Q: The target is a pyridoxamine 5'-phosphate oxidase N-terminal domain-containing protein from Anaerocolumna: MEREVAESVIKLVESSRDAICCSVDEEGYPNAKTMFRLKNEGLDTFWFSTNTSSIRVGQWEKNPKASIYFLDAVGFHGVMFIGEMIVHGEEELKKAFWKAGDEVYYPLGPTDPDYTILEFRAVKGNYYHGLKKHLFLTEEVKEYR

The starting design is a 78-residue minibinder: RSPKLRRLERLIAEGFALVQQIKASGDPAERERLKRELRAVIRRAMAAAFENRDDPSPDGELLRHHAAHLFYHYSDGF

Predicted structure:
Amino acid sequence: MEREVAESVIKLVESSRDAICCSVDEEGYPNAKTMFRLKNEGLDTFWFSTNTSSIRVGQWEKNPKASIYFLDAVGFHGVMFIGEMIVHGEEELKKAFWKAGDEVYYPLGPTDPDYTILEFRAVKGNYYHGLKKHLFLTEEVKEYR
Amino acid sequence: RSPKLRRLERLIAEGFALVQQIKASGDPAERERLKRELRAVIRRAMAAAFENRDDPSPDGELLRHHAAHLFYHYSDGF
């Protein structure tokens, strides 16, 4: 993938407050939920938080297959990543992502049992910009970090 | 802070209080009642956030972010 295209995908991701995150339920149907993008490491790792008690945590614990999607409808570009969602309860990781003010969401602090960190490990992406399509392996774009 | 932002702030606080009550409740009927109340509060918070969509202040941005969190995480009942 060209550097210019990779930079456009990174810009789309980094300008996006949220992603649509998709899971597979026990009947095999796709489910989708919007989540705030906490962090991304290039285009191969994406971080979110959610409630441990949420149905999507249970779904990913049973089946880690996932996709995430970022859309800029005004600019007519979007990107889907496919990969796996890893559910993290480790205290050190939860503390690392904790920000002042998060007590509004999780009143017991970074060790709140209902606070869960999600790691999405992307393996492939599909980027549309206007009428152009760019399929890529996330391994191919690690050098553009 | 404007009266509209204070109303949004109160709705957000009410919403998160209901979330904690639901988490603490072991009674299925009480949980369903509280979930209905929570959805009603979220609807009002979203309307208030929309009324304040053009407020560029840091408080406006913060409160709209809190309202979005309520909506994203709890509008479907957990």
């Amino acid at each position: 993938m060209e550097r210019e295209v990779a930079e456009s995908v990174i810009k789309l991701v980094e300008s996006s407050r949220d992603a649509i995150c998709c899971s597979v339920d026990e009947e095999g149907y796709p489910n989708a939920k919007t989540m705030f993008r906490l962090k991304n490491e290039g285009l191969d790792t994406f971080w979110f938080s959610t409630n441990t008690s949420s149905i999507r945590v249970g779904q990913w614990e049973k089946n880690p297959k996932a996709s995430i999607y970022f859309l800029d409808a005004v600019g007519f570009h979007g990107v889907m990543f496919i990969g796996e969602m890893i559910v993290h309860g480790e205290e050190e990781l939860k503390k690392a992502f904790w920000k002042a003010g998060d007590e509004v969401y999780y009143p017991l602090g970074p060790t709140d049992p209902d606070y869960t960190i999600l790691e999405f490990r992307a393996v492939k992406g599909n980027y549309y910009h206007g009428l152009k399509k760019h399929l890529f392996l996330t391994e191919e774009v690690k050098e553009y970090r | 802070r404007s009266p509209k932002l204070r109303r949004l702030e109160r709705l957000i606080a009410e919403g998160f209080a209901l979330v904690q009550q639901i988490k603490a409740s072991g009674d299925p009927a009480e949980r369903e009642r509280l979930k209905r109340e929570l959805r009603a509060v979220i609807r009002r918070a979203m309307a208030a956030a929309f009324e304040n969509r053009d407020d560029p202040s840091p408080d406006g941005e913060l409160l709209r972010h809190h309202a979005a969190h309520l909506f994203y995480h709890y509008s479907d009942g957990f």

How does it sit?

A: Its third helix lays H65, A68, H69 and Y72 against the target's F36, with H66, H73 and Y74 making further contacts. Its first helix reaches the target's V104, Y105, P107 and D114, and D76 in its tail pairs with the target's K33 and R56. All structures and outcomes here come from computation, with no experiment behind them. Each step is compared with the incumbent, the best design so far.

Q: The first step swaps binder residues F16->N, K23->Y, Y74->F and F78->N. On the target, F16 rests against V104 and Y105, K23 pairs with D114, Y74 hydrogen-bonds to N51, and F78 grazes S53, S54 and I55. What happens?

A: The variant ranks lower and cannot be placed reliably. Losing hydrophobic contact or the salt bridge could each be responsible.

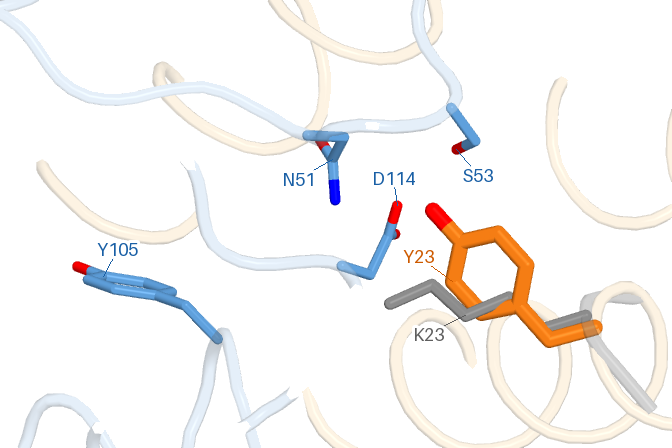
K23->Y, laid onto the earlier pose, with target N51, S53, Y105 and D114; old side chains are gray, new ones orange and target residues blue. The close-ups each come from a single predicted structure, whose polar contacts are dashed; the text counts only contacts that most of the models share.

Q: What about F16->D and Q20->K? F16 covers the target's V104 and Y105, and Q20 touches its P107.

A: Predicted binding is reduced, and the pose is uncertain. A charged aspartate probably suits that hydrophobic patch poorly, though the lysine may contribute.

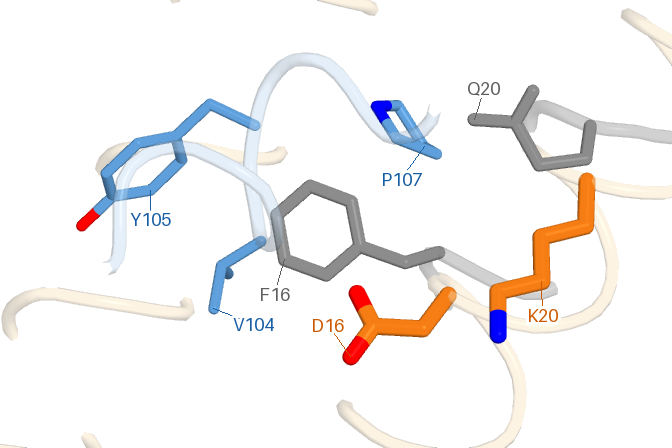
F16->D and Q20->K with target V104, Y105 and P107.

Q: And H69->Q with F78->V? H69 lies against the target's F36 and Y105, while F78 brushes the stretch from S53 to I55.

A: This ranks worse, with no dependable placement. Glutamine removes a flat ring from between aromatic neighbours, a plausible but unisolated cause.

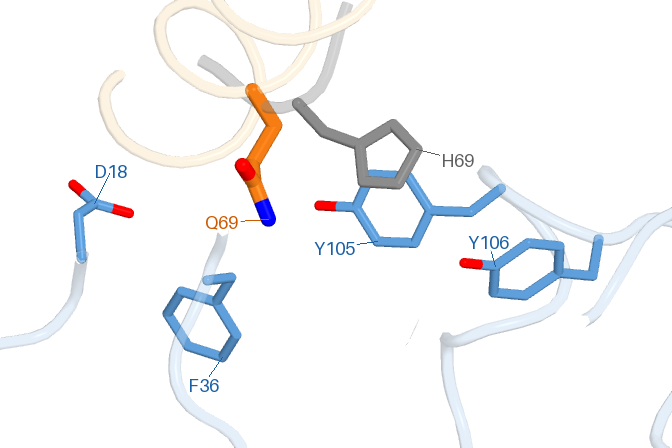
H69->Q with target D18, F36, Y105 and Y106.

Q: Next come A68->M and H73->Q, where the old residues touch the target's F36 and T50 respectively.

A: Predicted binding is essentially unchanged, so the starting design stays. Both contacts persist, and Q73 adds hydrogen bonds to the target's Y106 and N51 backbone. The binder's H66 loses touch with target V104, which may offset the gain.

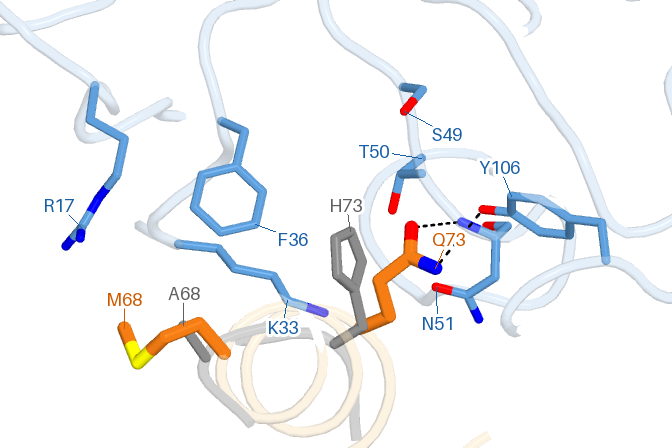
H73->Q and A68->M with target R17, K33, F36, T50, N51 and Y106.

Q: How does Y74->F fare alone? The tyrosine both touches and hydrogen-bonds to the target's N51.

A: It ranks about the same and is not kept. The ring still meets N51 without the hydrogen bond, so the hydroxyl seems to add little.

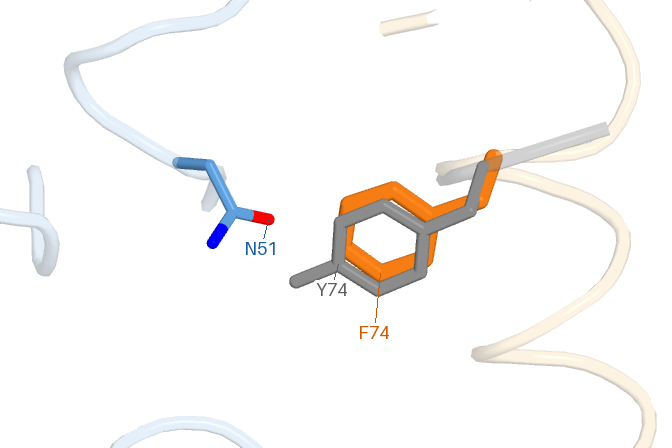
Y74->F with target N51.

Q: Take H69->Y and Y74->S, changing the ring against the target's F36 and Y105 and the ring on its N51.

A: The ranking hardly moves, and neither swap is retained. Y69 keeps its neighbours and also touches and hydrogen-bonds to target Y106. However, S74 only skims N51, and the binder's Y72 loses its bond to target R17 and its packing against D18. Gains and losses may cancel.

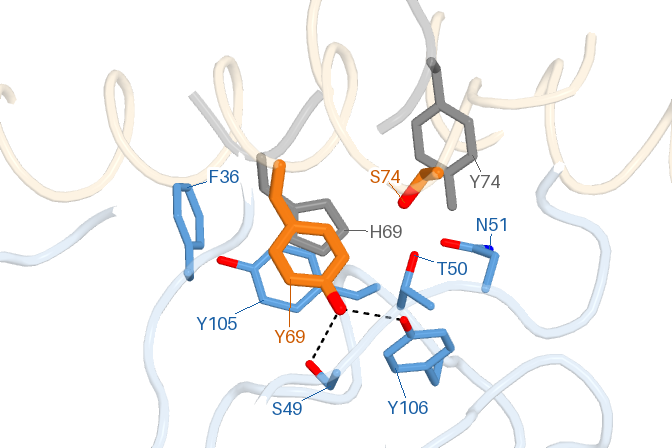
H69->Y and Y74->S with target F36, N51, Y105 and Y106.

Q: What of H66->I and Y72->L? H66 touches the target's V104 and hydrogen-bonds to its Y105. Y72 lies across the target's D18, T34 and F36, bonding to R17, D18 and, through a backbone contact, K33.

A: The design ranks lower, and its position is unresolved. Both replacements give up a ring and side-chain hydrogen bonding, so either could be the cause.

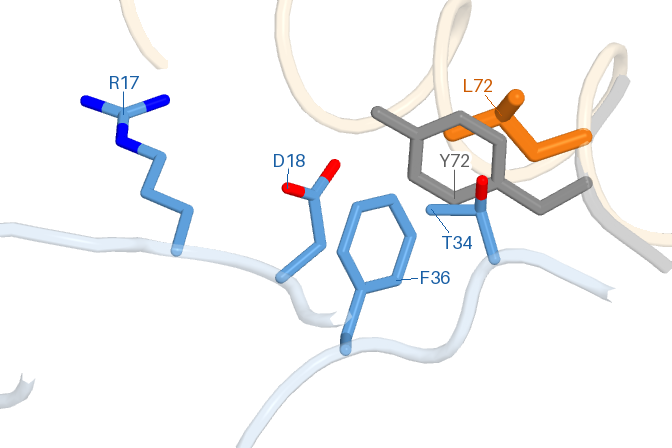
Y72->L with target R17, D18, T34 and F36.

Q: Now K23->E, H65->Y, Y72->F and F78->T. The old residues respectively meet the target's D114, its F36, its surface around D18 and T34, and, faintly, its S53 to I55.

A: Predicted binding falls, with no trustworthy pose. Glutamate would face the like charge of D114, making repulsion one candidate explanation.

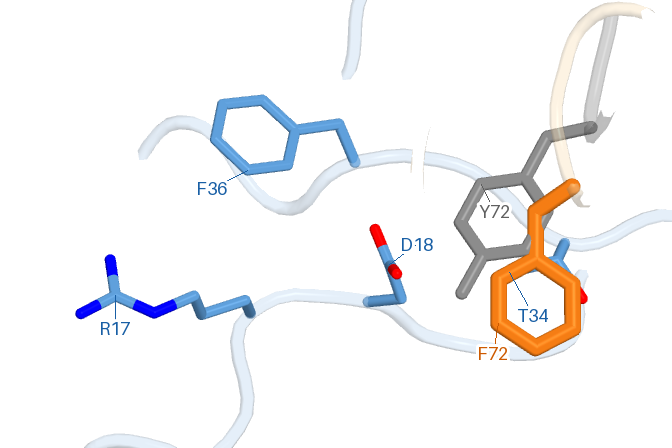
Y72->F with target R17, D18, T34 and F36.

Q: Suppose Y72->F comes with only F78->A. That removes the hydroxyl bonded to the target's R17 and D18, and the ring near its I55.

A: It ranks level with the incumbent, which stays. F72 keeps the packing and the backbone bond to target K33, and A78 touches I55, while the binder's Y74 loses its packing against target N51. The ring at 72 appears to matter more than its hydroxyl, so the previous loss probably involved the other swaps.

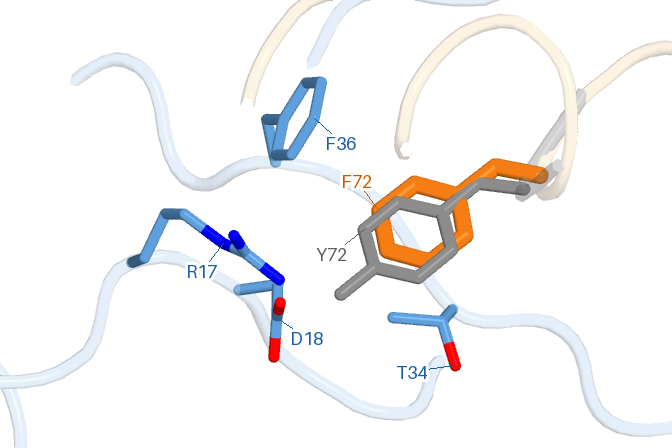
Y72->F with target R17, D18, T34 and F36.

Q: What does H69->W do alone, where histidine meets the target's F36 and Y105?

A: It ranks higher and becomes the incumbent. Tryptophan keeps both contacts and reaches target Y106, while the binder's H65 gains contact with target R17. The broad indole probably fills this aromatic site more fully. Tyrosine also reached Y106, but its companion swap may have masked any benefit.

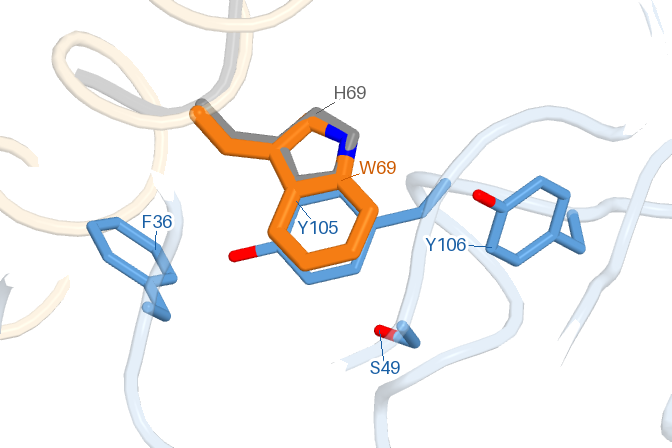
H69->W with target F36, S49, Y105 and Y106.

Q: On that design, what about H73->Q and F78->D? H73 touches the target's T50, and F78 now has no consistent partner.

A: Predicted binding is improved, and both swaps carry forward. Q73 hydrogen-bonds to the target's T50, makes a backbone bond with K33 and touches N51. D78 rests against target S54 and I55, bonds to the I55 backbone and forms a salt bridge with R56. An acid plausibly suits this positive patch, although the credit cannot be divided.

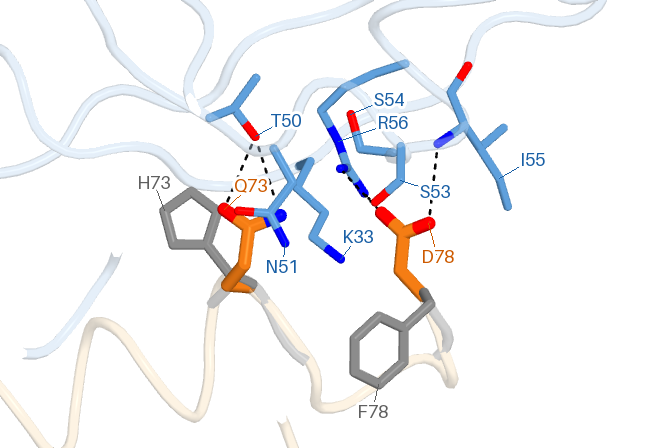
H73->Q and F78->D with target K33, T50, N51, S54, I55 and R56.

Q: Consider F16->R and D76->E. F16 sits on the target's V104 and Y105, and D76 bridges its K33 and R56.

A: This ranks far worse, without a credible placement. Glutamate preserves the charge, so arginine on the hydrophobic patch is the likelier culprit, but the longer acid might also fit badly.

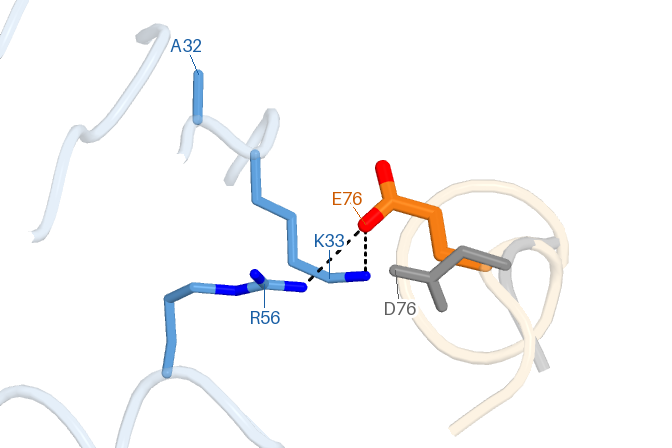
D76->E with target A32, K33 and R56.

Q: And D76->P with D78->E? D76 pairs with the target's K33 and R56, and D78 holds its S54, I55 and R56.

A: It ranks lower. P76 has no lasting contact, while E78 pairs with K33 and R56 but leaves S54 and I55. The binder's Q73 trades its backbone bond with K33 for one with target N51. A single long acid apparently cannot replace both aspartates, and proline may also distort the tail.

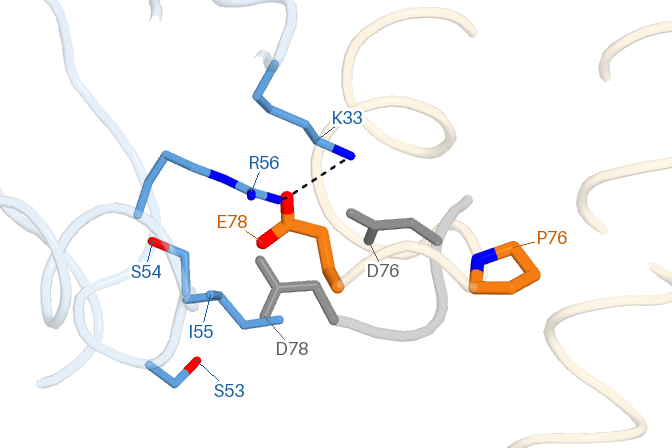
D78->E and D76->P with target K33, S54, I55 and R56.

Q: Then Q21->R and A68->L. Q21 has no regular target partner, and A68 touches the target's F36.

A: The pair ranks better and forms the new incumbent. L68 touches target R17 as well as F36, though the binder's Y72 loses its bond to R17. R21 stays off the target. Leucine may cover this edge better than alanine or the methionine tried earlier, but an indirect effect of R21 remains possible.

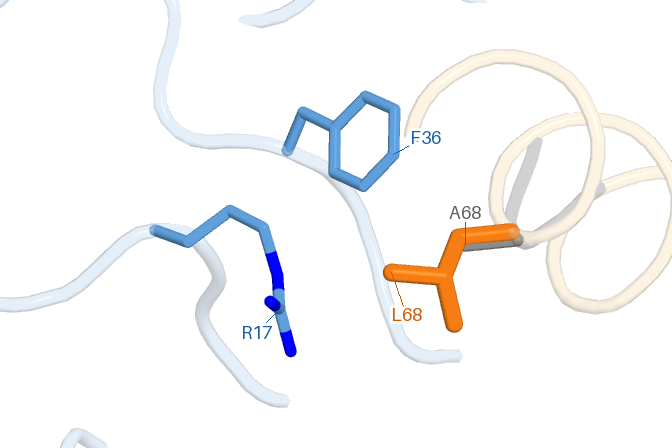
A68->L with target R17 and F36.

Q: What about S2->T, F50->A, G60->A and F71->H in the binder, where none of the old residues consistently meets the target?

A: Predicted binding improves, and all four are kept. The new residues also stay off the target, so contacts do not explain the gain. Alanine favors helices more than glycine does, which might help at 60.

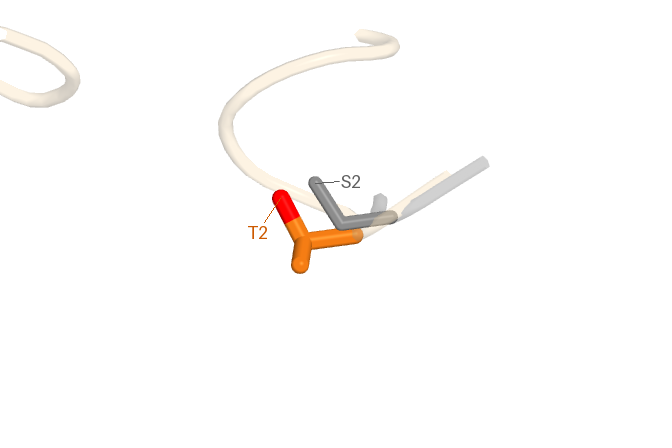
S2->T, with no target residue near enough to draw.

Q: Next are F16->L, Q20->M, Y74->D and D78->I. On the target, F16 covers V104 and Y105, Q20 grazes P107, Y74 bonds to N51, and D78 engages K33, S54, I55 and R56.

A: The variant ranks much lower, and its pose is unreliable. Isoleucine cannot form the tail's salt bridges and leucine offers less surface than phenylalanine, so several losses may add up.

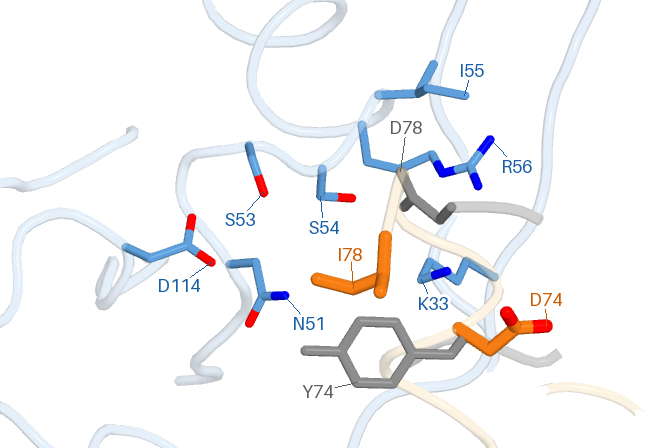
D78->I and Y74->D, laid onto the earlier pose, with target K33, N51, S54, I55 and R56.

Q: How about Y72->K and D76->H? Y72 spans the target's D18, T34 and F36, and D76 pairs with its K33 and R56.

A: Predicted binding is sharply reduced. K72 forms a salt bridge with D18, bonds to T34 and still touches F36, but H76 makes no stable contact. The binder's L68 also leaves target R17, D78 loses its bond to target S54, and Q73 shifts its backbone bond from K33 to target N51. The new charge pair seemingly cannot repay the lost ring and acid.

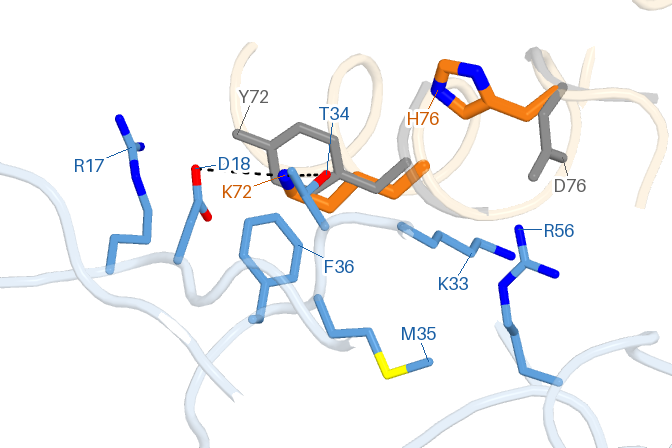
Y72->K and D76->H with target D18, K33, T34, F36 and R56.

Q: Take F16->H, H65->R, L68->F and Y72->W. F16 meets the target's V104 and Y105, while the others all touch its F36, with L68 also on R17 and Y72 on D18 and T34.

A: It ranks far lower and has no clear pose. Larger side chains may crowd F36, or histidine may be too polar at 16.

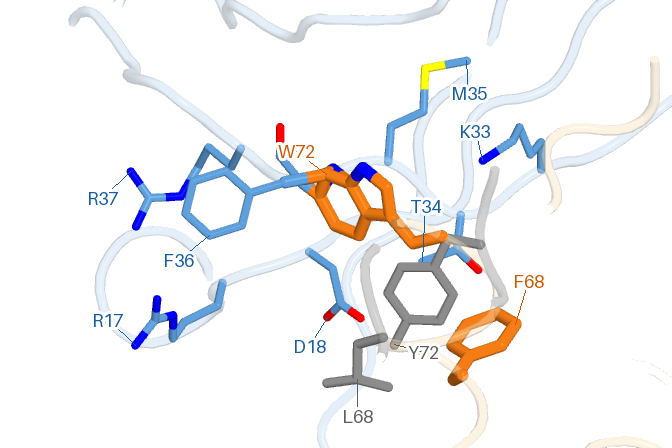
Y72->W and L68->F with target R17, D18, T34 and F36.

Q: And L8->M, F16->L, W69->F and D78->F? L8 is off the interface. F16 touches the target's V104 and Y105, W69 its F36, Y105 and Y106, and D78 its K33, S54, I55 and R56.

A: This ranks far worse. M8 stays clear of the target, and F69 keeps the same neighbours with a smaller ring. L16 retains only V104, F78 merely brushes target S53, and the binder's Q73 slips off target N51. Thinner aromatic packing and lost salt bridges probably both contribute.

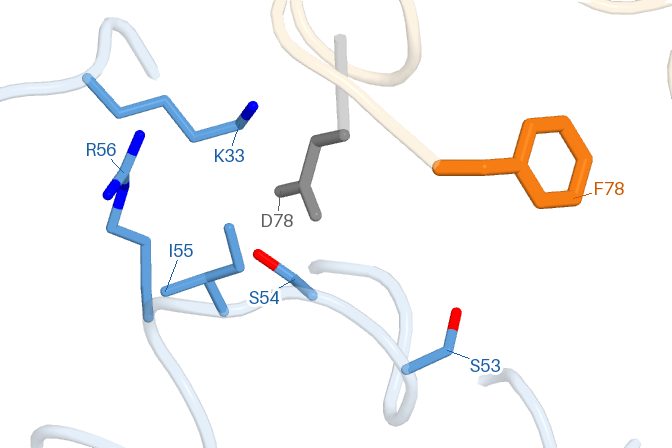
D78->F with target K33, S53, S54, I55 and R56.

Q: Which design comes out best overall?

A: The one carrying S2->T, Q21->R, F50->A, G60->A, A68->L, H69->W, F71->H, H73->Q and F78->D. It ranks far higher than the start, with a confidently predicted interface.

Its sequence is: RTPKLRRLERLIAEGFALVQRIKASGDPAERERLKRELRAVIRRAMAAAAENRDDPSPDAELLRHHALWLHYQYSDGD

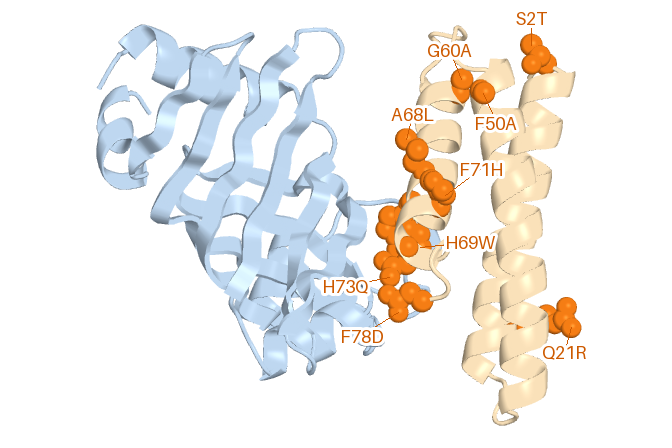
The final complex, with the target pale blue, the binder pale orange and side chains that differ from the start as orange spheres.

Q: What does this target want from a binder?

A: The predictions favor broad hydrophobic cover of the target's F36, V104, Y105 and Y106. Tryptophan at binder position 69 has the clearest support, being a gain from a lone swap. Around it, they favor leucine at 68, phenylalanine at 16, and tyrosine or phenylalanine at 72. The binder's H65 and H66 complete that surface, and its K23 pairs with target D114.

On the polar side, they favor glutamine at binder position 73, beside the target's T50 and N51, and aspartates at 76 and 78, facing its K33 and R56. The hydroxyls of the binder's Y72 and Y74 look dispensable.

The predictions disfavor replacing the binder's F16, giving up the ring at 69 or 72, or removing either tail aspartate. Those changes always came with other swaps, so the individual cost of each remains uncertain.